A lysine projects from one strand of the fungal small ribosomal subunit protein uS17c into a ring of acidic and polar side chains supplied by an 82-residue minibinder. Around it, the strands of this target present a mixture of hydrophobic side chains and further lysines, which the starting design covers mainly with its third and fourth helices. All structures here are computed, and the effect of each mutation is inferred from those models rather than measured.

Target sequence: MRQNFKGIVVSSGLMKKTVKVKVIRKILHPKVHKLITLHKNYLAHDEGSVCKNGDLVRIEACRPLSARKRFSVAEILQKAKISQDTIDQANDLTLNK

Starting binder sequence: SLEERLIIIVQLIKKTKDQEILYKLWSRAVKIGMKMIKEGEKEEADNQMIIILILVEDKKSDKKRYDKDFEEYMKLMQKANQ

Co-folded model of the target and the binder:
């Protein structure tokens, strides 16, 4: 199974078909029982150039596409700009429950 | 729904500058996320919690209390993924 991460697009449009994705991982260290936060930006291939800043995406390891680009966007999990109607509907349901 | 409540919390976190309100929003989000995992909605919880983690990392000033809340969430998520 290929390595994959979920992250937020923090840069798009600077390089052809390439986005920068911020990934945060938290690891519970088994010896000291301490939470360790790791974060890294990955370059990921966006073949359709459809990712926008703020989108939640899944990236997967792939064959190297360039020296630094070893991941591709596998899935857009959530668009940064959810329509206002969708947000308003969600708020109404939450308030009514 | 629990997912909709997390989406609302995400929007509130984006707008707040008060450190105590930020922590209260975080603490509530963690509790909702844990409840979602217990109810079989672990993927939906993970998606929103990743957004929340990224948002609060840039804003928070007291890292220890955030990490303390998150440990239980991580343990529950790890168990759910087994």

The ringed lysine is target K6. Each variant is built on and compared with the current lead, which at the outset is the starting design.

The first variant, I50T/M74L, is predicted to bind more tightly than the start and becomes the current lead. On helix 3, T50 keeps the isoleucine's contact with target K6 and adds target L56; a small, partly polar residue may suit this border between charge and hydrophobic surface. On helix 4, L74 retains target I27 but gives up K26 and L35. Either mutation could account for the gain.

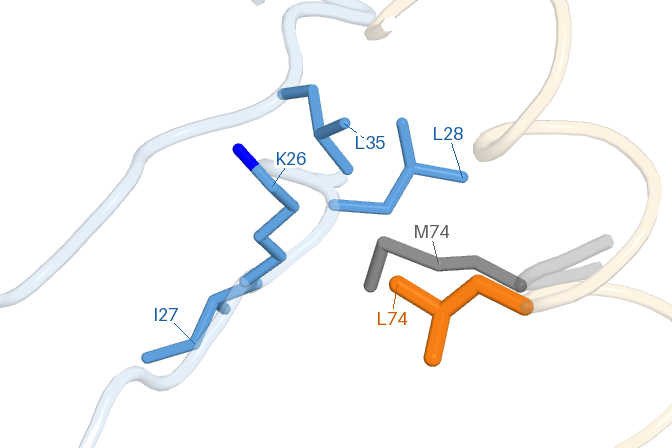
M74L is shown with the old side chain in gray, the new one in orange, and target K26, I27, L28 and L35 in blue. Throughout, dashed lines are the polar contacts of just the one model drawn; the text follows the consensus of the predictions, so the two can differ.

Once I54M/L74K is made, the modelled interaction is severely undermined. M54, on helix 3, covers much the same patch as the isoleucine, exchanging target G7 for V23. K74 trades packing against target I27 for a hydrogen bond to the backbone of target K26. Adding positive charge near that lysine may be costly, as may the greater flexibility of methionine.

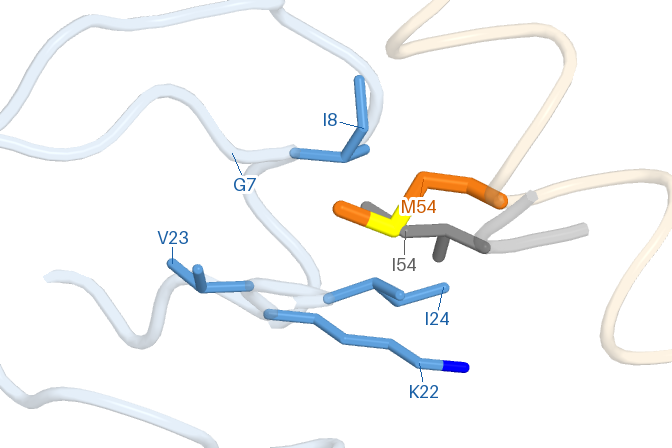
I54M is shown with target G7, I8, K22, V23 and I24.

The I7M/D67P substitution is about neutral for predicted affinity and is not retained. Residue 7, on helix 1, only grazes the target in either form. On helix 4, proline removes the aspartate's salt bridge to target K26 and its packing on L35, but binder W26 and E57 now lie against that lysine and binder Y66 against the leucine, perhaps compensating.

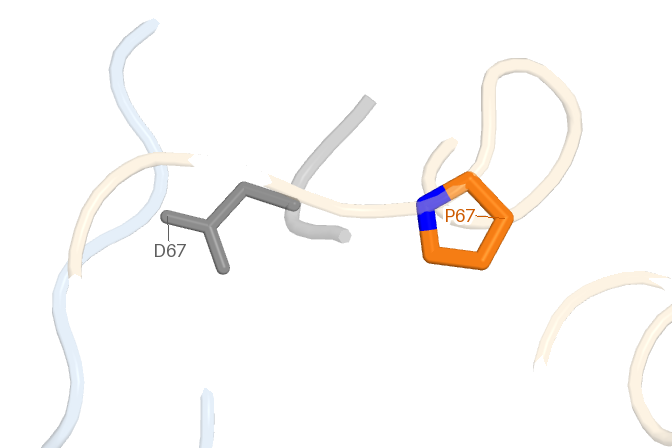
D67P is shown with the old binder laid onto the new pose.

For E57T/E71L, computed binding is probably indistinguishable from that of the current lead, which stays. T57, on helix 3, still rests on target I24 but loses the glutamate's salt bridge to K26 and hydrogen bond to H39. Residue 71, on helix 4, meets target L28 either way. The polar bonds of binder E57 thus appear dispensable, unless L71 offsets their loss.

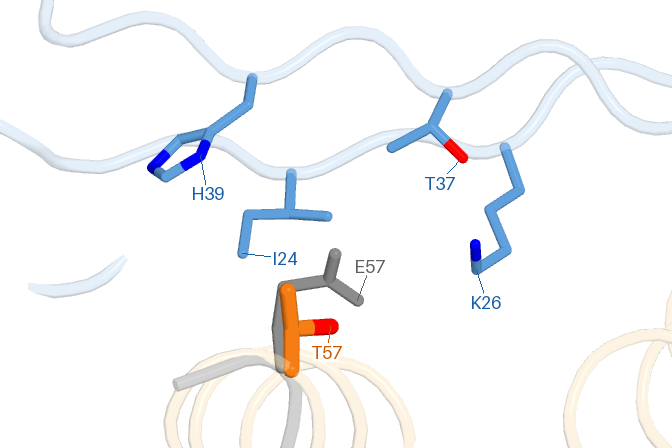
E57T is shown with target I24, K26, T37 and H39.

With I7M/I8A/I54H in place, the predicted interaction is strengthened, and this variant becomes the current lead. On helix 1, M7 brushes target I82 and T86, while the smaller A8 keeps target A90 and exchanges N91 for T94. H54 preserves packing on target I8, K22 and I24, though not G7. Alanine may let helix 1 settle better against the target's helix, and histidine may suit a partly polar patch, but their contributions cannot be separated.

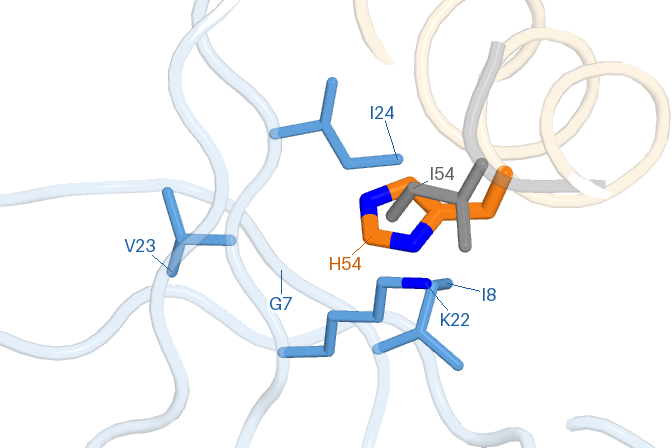
I54H is shown with target G7, I8, K22, V23 and I24.

The E4L/D67Y substitution reduces predicted affinity. On helix 1, L4 packs against target L93, whereas the glutamate only skimmed A90. Y67 stays on target L35 and hydrogen-bonds to T37, but the salt bridge to K26 disappears, as does the hydrogen bond from binder E57 to target H39. Since the proline variant lost that bridge without penalty, the bulk of tyrosine or the change at position 4 is a likelier cause.

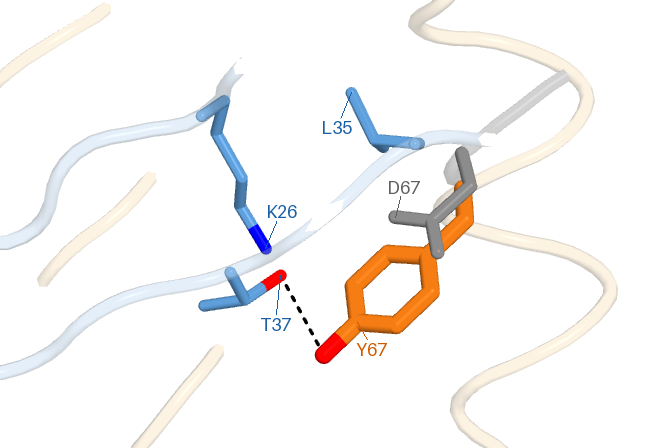
D67Y is shown with target K26, L35 and T37.

L12V/E43W/F70H is expected to bind more loosely than the current lead. Residue 12, on helix 1, has no stable target contact before or after, and H70, on helix 4, lies against target K26 and L35 as phenylalanine did. On helix 3, W43 replaces a salt bridge to target K6 with simple packing. That lost charge pairing is a plausible cause, although binder E57 and D67 also lose polar contacts.

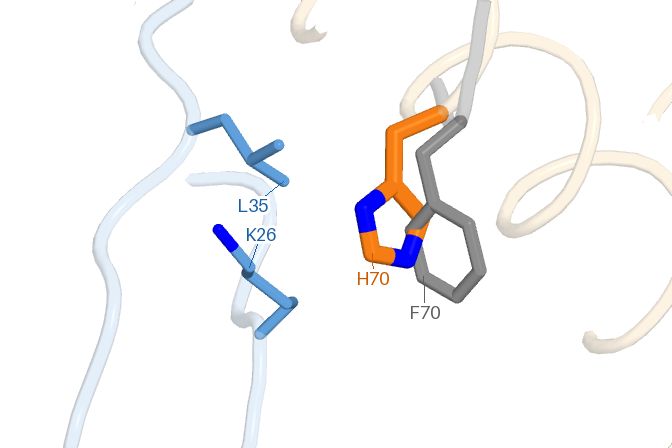
F70H is shown with target K26 and L35.

Introducing K14Y/T50I weakens the modelled interaction. Y14, on helix 1, loses the lysine's faint contact with target A80. I50 touches target K6 and L56 just as threonine did, but binder D46 no longer packs against K6. This reversion agrees with the first variant in suggesting a preference for threonine, though both comparisons include a second mutation.

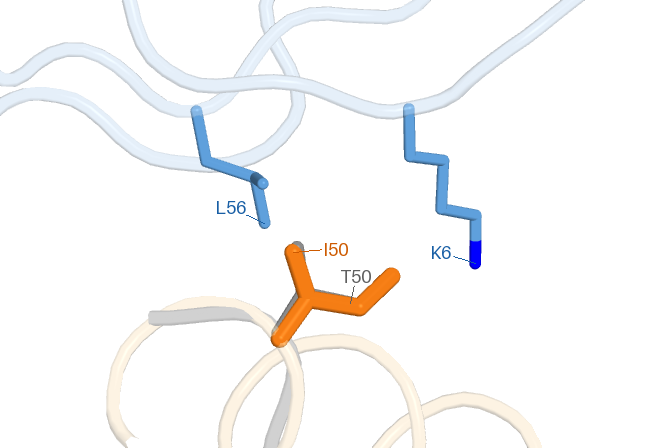
T50I is shown with target K6 and L56.

The A8L/D46Q/D67F substitution sharply reduces predicted affinity, and the binder can no longer be placed reliably on the target. In the current lead, A8 fits against target A90 and T94, while D46 (helix 3) and D67 form salt bridges to target K6 and K26, respectively. Removing both charges while enlarging a small packed residue may be more than the interface can absorb.

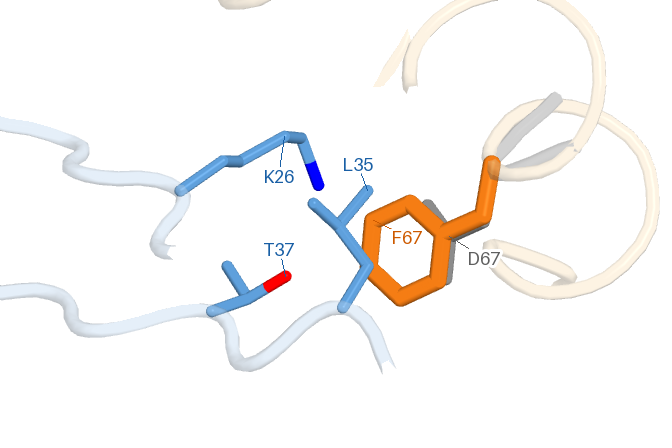
D67F is laid onto the earlier design's pose, with target K26, L35 and T37.

For Q48L/I51Y, in the middle of helix 3, the prediction is looser binding. L48 cannot make the glutamine's hydrogen bond to target Q78. Y51 keeps target L56, reaches target I8 and Q78, and hydrogen-bonds to the backbone of target G54. Binder N47 and T50, however, lose their hold on L56, suggesting that the large ring gains its contacts at its neighbours' expense.

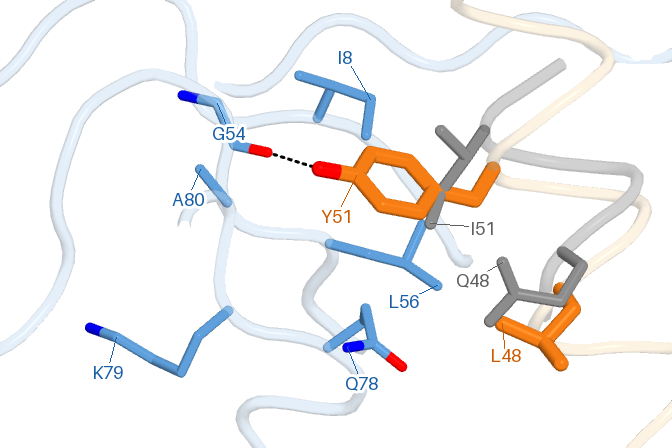
Q48L/I51Y is shown with target I8, G54, L56 and Q78.

Once I51D/E57P/L74T is made, the computed interaction is greatly weakened, and no dependable bound arrangement emerges. Aspartate puts a charge where I51 packed on target L56, and proline may distort helix 3 where E57 met target I24, K26 and H39. Either seems more damaging than replacing binder L74, which in the current lead only skirts target K26, L28 and L35.

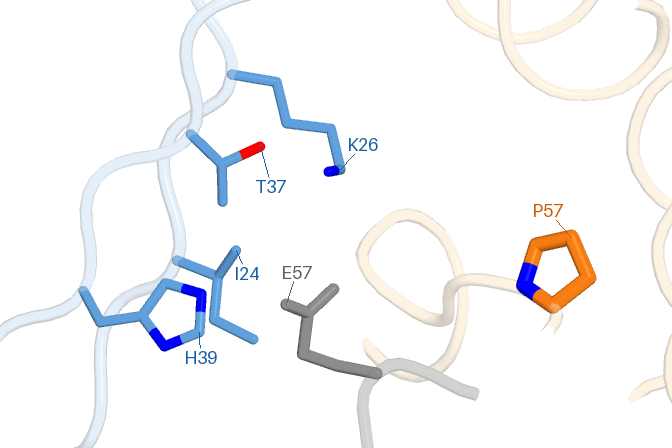
E57P is laid onto the earlier design's pose, with target I24, K26, T37 and H39.

The E43P/N47Q substitution greatly lowers predicted affinity. P43 abandons the salt bridge to target K6, and the longer Q47, a helical turn away, keeps target L56 but loses the asparagine's hydrogen bond to K6. Binder D46 also stops packing against that lysine. The losses converge on one residue, implying that its partners need the proper reach as well as the proper charge.

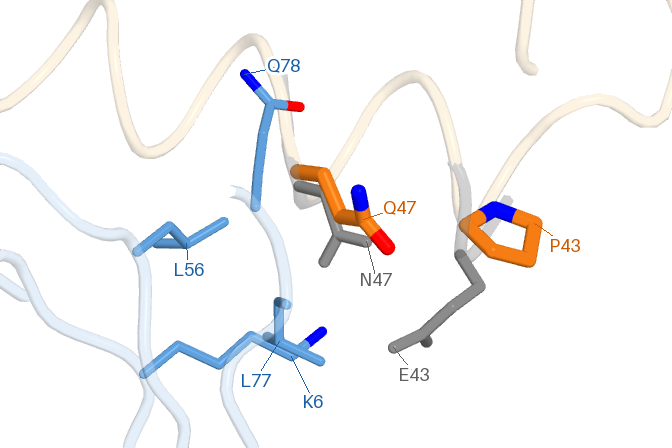
E43P/N47Q is shown with target K6, L56, L77 and Q78.

E43L/L53R is modelled as binding far more loosely than the current lead. L43 scarcely reaches target K6 and cannot pair with its charge. R53, on helix 3, keeps the leucine's packing on target K26 and adds a hydrogen bond to the backbone of target I24, but it brings a positive charge beside a lysine. Both mutations plausibly worsen the electrostatic match.

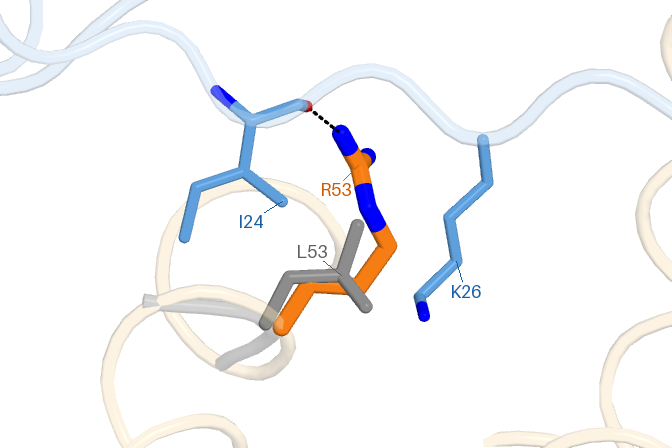
L53R is shown with target I24 and K26.

With I51A/E71L, the predicted interaction is badly undermined. A51 has only glancing contact with target L56 and Q78, and binder N47 loses its packing on L56 too. L71 remains against target L28, although binder K75 leaves it. Because E71L was tolerated alongside E57T, suspicion falls on the lost hydrophobic bulk at position 51.

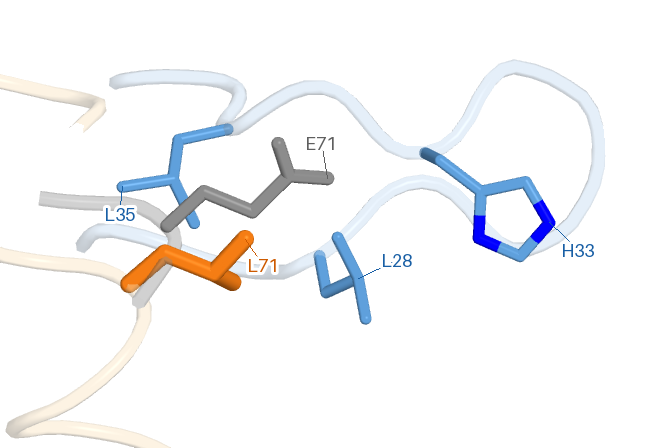
E71L is shown with target L28, H33 and L35.

The E57F/K60M substitution lowers computed affinity. F57 spreads over target K22, I24, T37 and H39, giving up the glutamate's salt bridge and hydrogen bond. M60, in the loop after helix 3, removes a like charge from near target K26 and makes no lasting contact. Threonine lost the same polar bonds without evident cost, so the contacts do not readily explain this result.

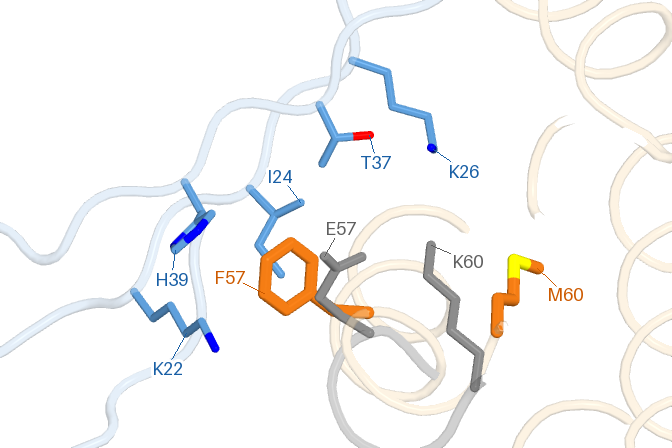
E57F/K60M is shown with target K22, I24, K26, T37 and H39.

M7I/K60Y is predicted to bind much more weakly than the current lead. I7 loses the methionine's light touch on target I82 and T86, and Y60 finds no steady partner. Elsewhere, binder L53, E57 and D67 lose packing on target K26, H39 and L35, respectively, while E57 gains a salt bridge to target K22. The interface appears to shift, and relieving the apparent repulsion at position 60 again brings no net benefit.

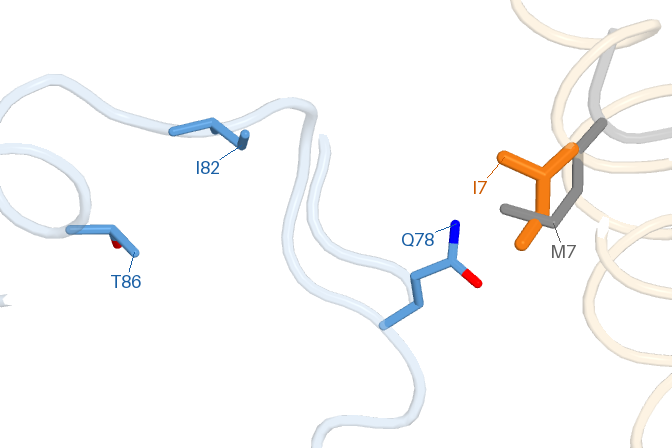
M7I is shown with target Q78, I82 and T86.

Once D67E/F70M is made, the modelled interaction is essentially preserved, and the current lead is kept. E67 retains target L35 without the salt bridge to K26, and M70 covers target K26 and L35 as phenylalanine did. Neither that bridge nor an aromatic ring at position 70 seems essential.

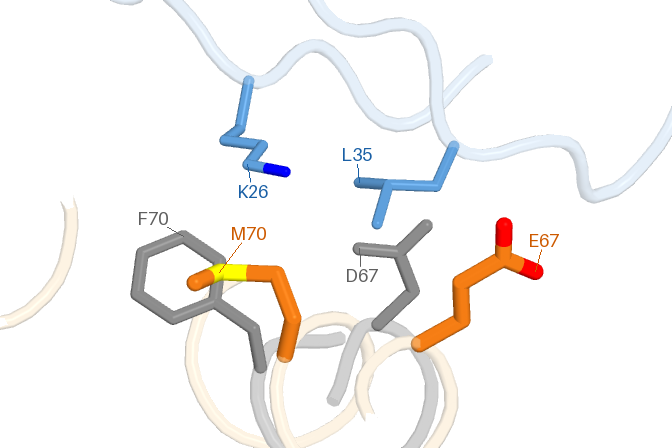
D67E/F70M is shown with target K26 and L35.

The K14E/H54K/D58N substitution steeply reduces expected affinity. E14 loses a slight contact with target A80, and N58, on helix 3, loses one with target K22. K54 packs on target I8, K22 and I24 as histidine did. With packing so little changed, charge is the likelier explanation, since the binder gains a lysine and loses an acid near target K22.

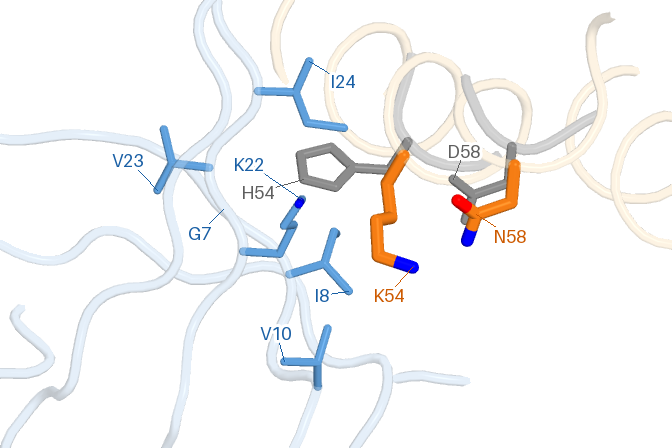
H54K/D58N is shown with target I8, K22, V23 and I24.

E4P/E71L is predicted to bind more tightly and becomes the current lead. P4 exchanges a marginal contact with target A90 for one with Q89, while L71 packs on target L35 as well as L28. Leucine suits that hydrophobic pair, but neither earlier variant containing it improved on its lead. Proline, often tolerated in a helix's first turn, may therefore contribute by adjusting helix 1.

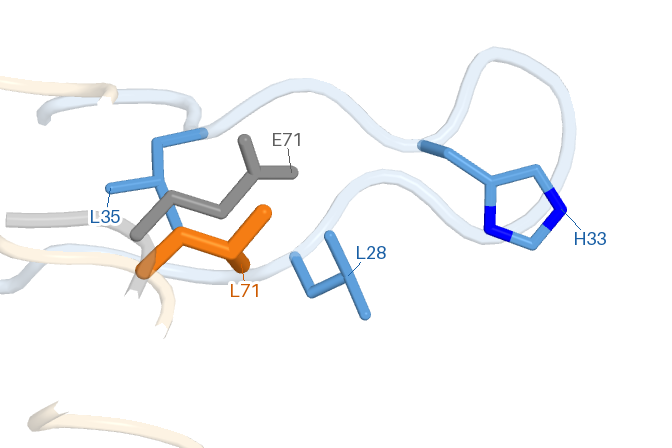
E71L is shown with target L28, H33 and L35.

This variant is the best design overall. It carries E4P/I7M/I8A/I50T/I54H/E71L/M74L, has a confidently modelled interface, and is predicted to bind far better than the start.

Final binder sequence: SLEPRLMAIVQLIKKTKDQEILYKLWSRAVKIGMKMIKEGEKEEADNQMTIILHLVEDKKSDKKRYDKDFLEYLKLMQKANQ

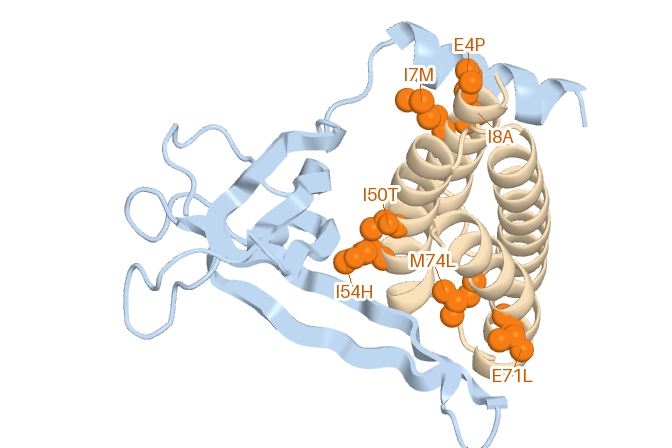
The final complex is shown with the target in pale blue, the binder in pale orange, and side chains that differ from the start as orange spheres.

The predictions favor a binder whose third helix surrounds target K6 with the acids E43 and D46, the short amide N47 and a small residue such as T50. Every variant that replaces one of the first three fares worse, although no mutation is tested alone. Target L56 appears to want a medium-sized hydrophobic partner such as binder I51, since variants with alanine, aspartate or tyrosine there all lose ground. On the same helix, Q48 hydrogen-bonds to target Q78, L53 rests on target K26, H54 covers target I8, K22, V23 and I24, and D58 pairs with target K22.

On the flanks, the favored design sets M7, the small A8 and Q11 against the target's C-terminal region, and the hydrophobic F70 and L71 against the patch around target L35. Binder positions 57 and 67 can give up their salt bridges, but variants with aromatic residues there are disfavored, as are those replacing binder K60, for unclear reasons. Above all, the predictions argue against stripping acids from around target K6, adding positive charge beside target K22 or K26, and accepting a bulkier side chain merely because it touches more of the target.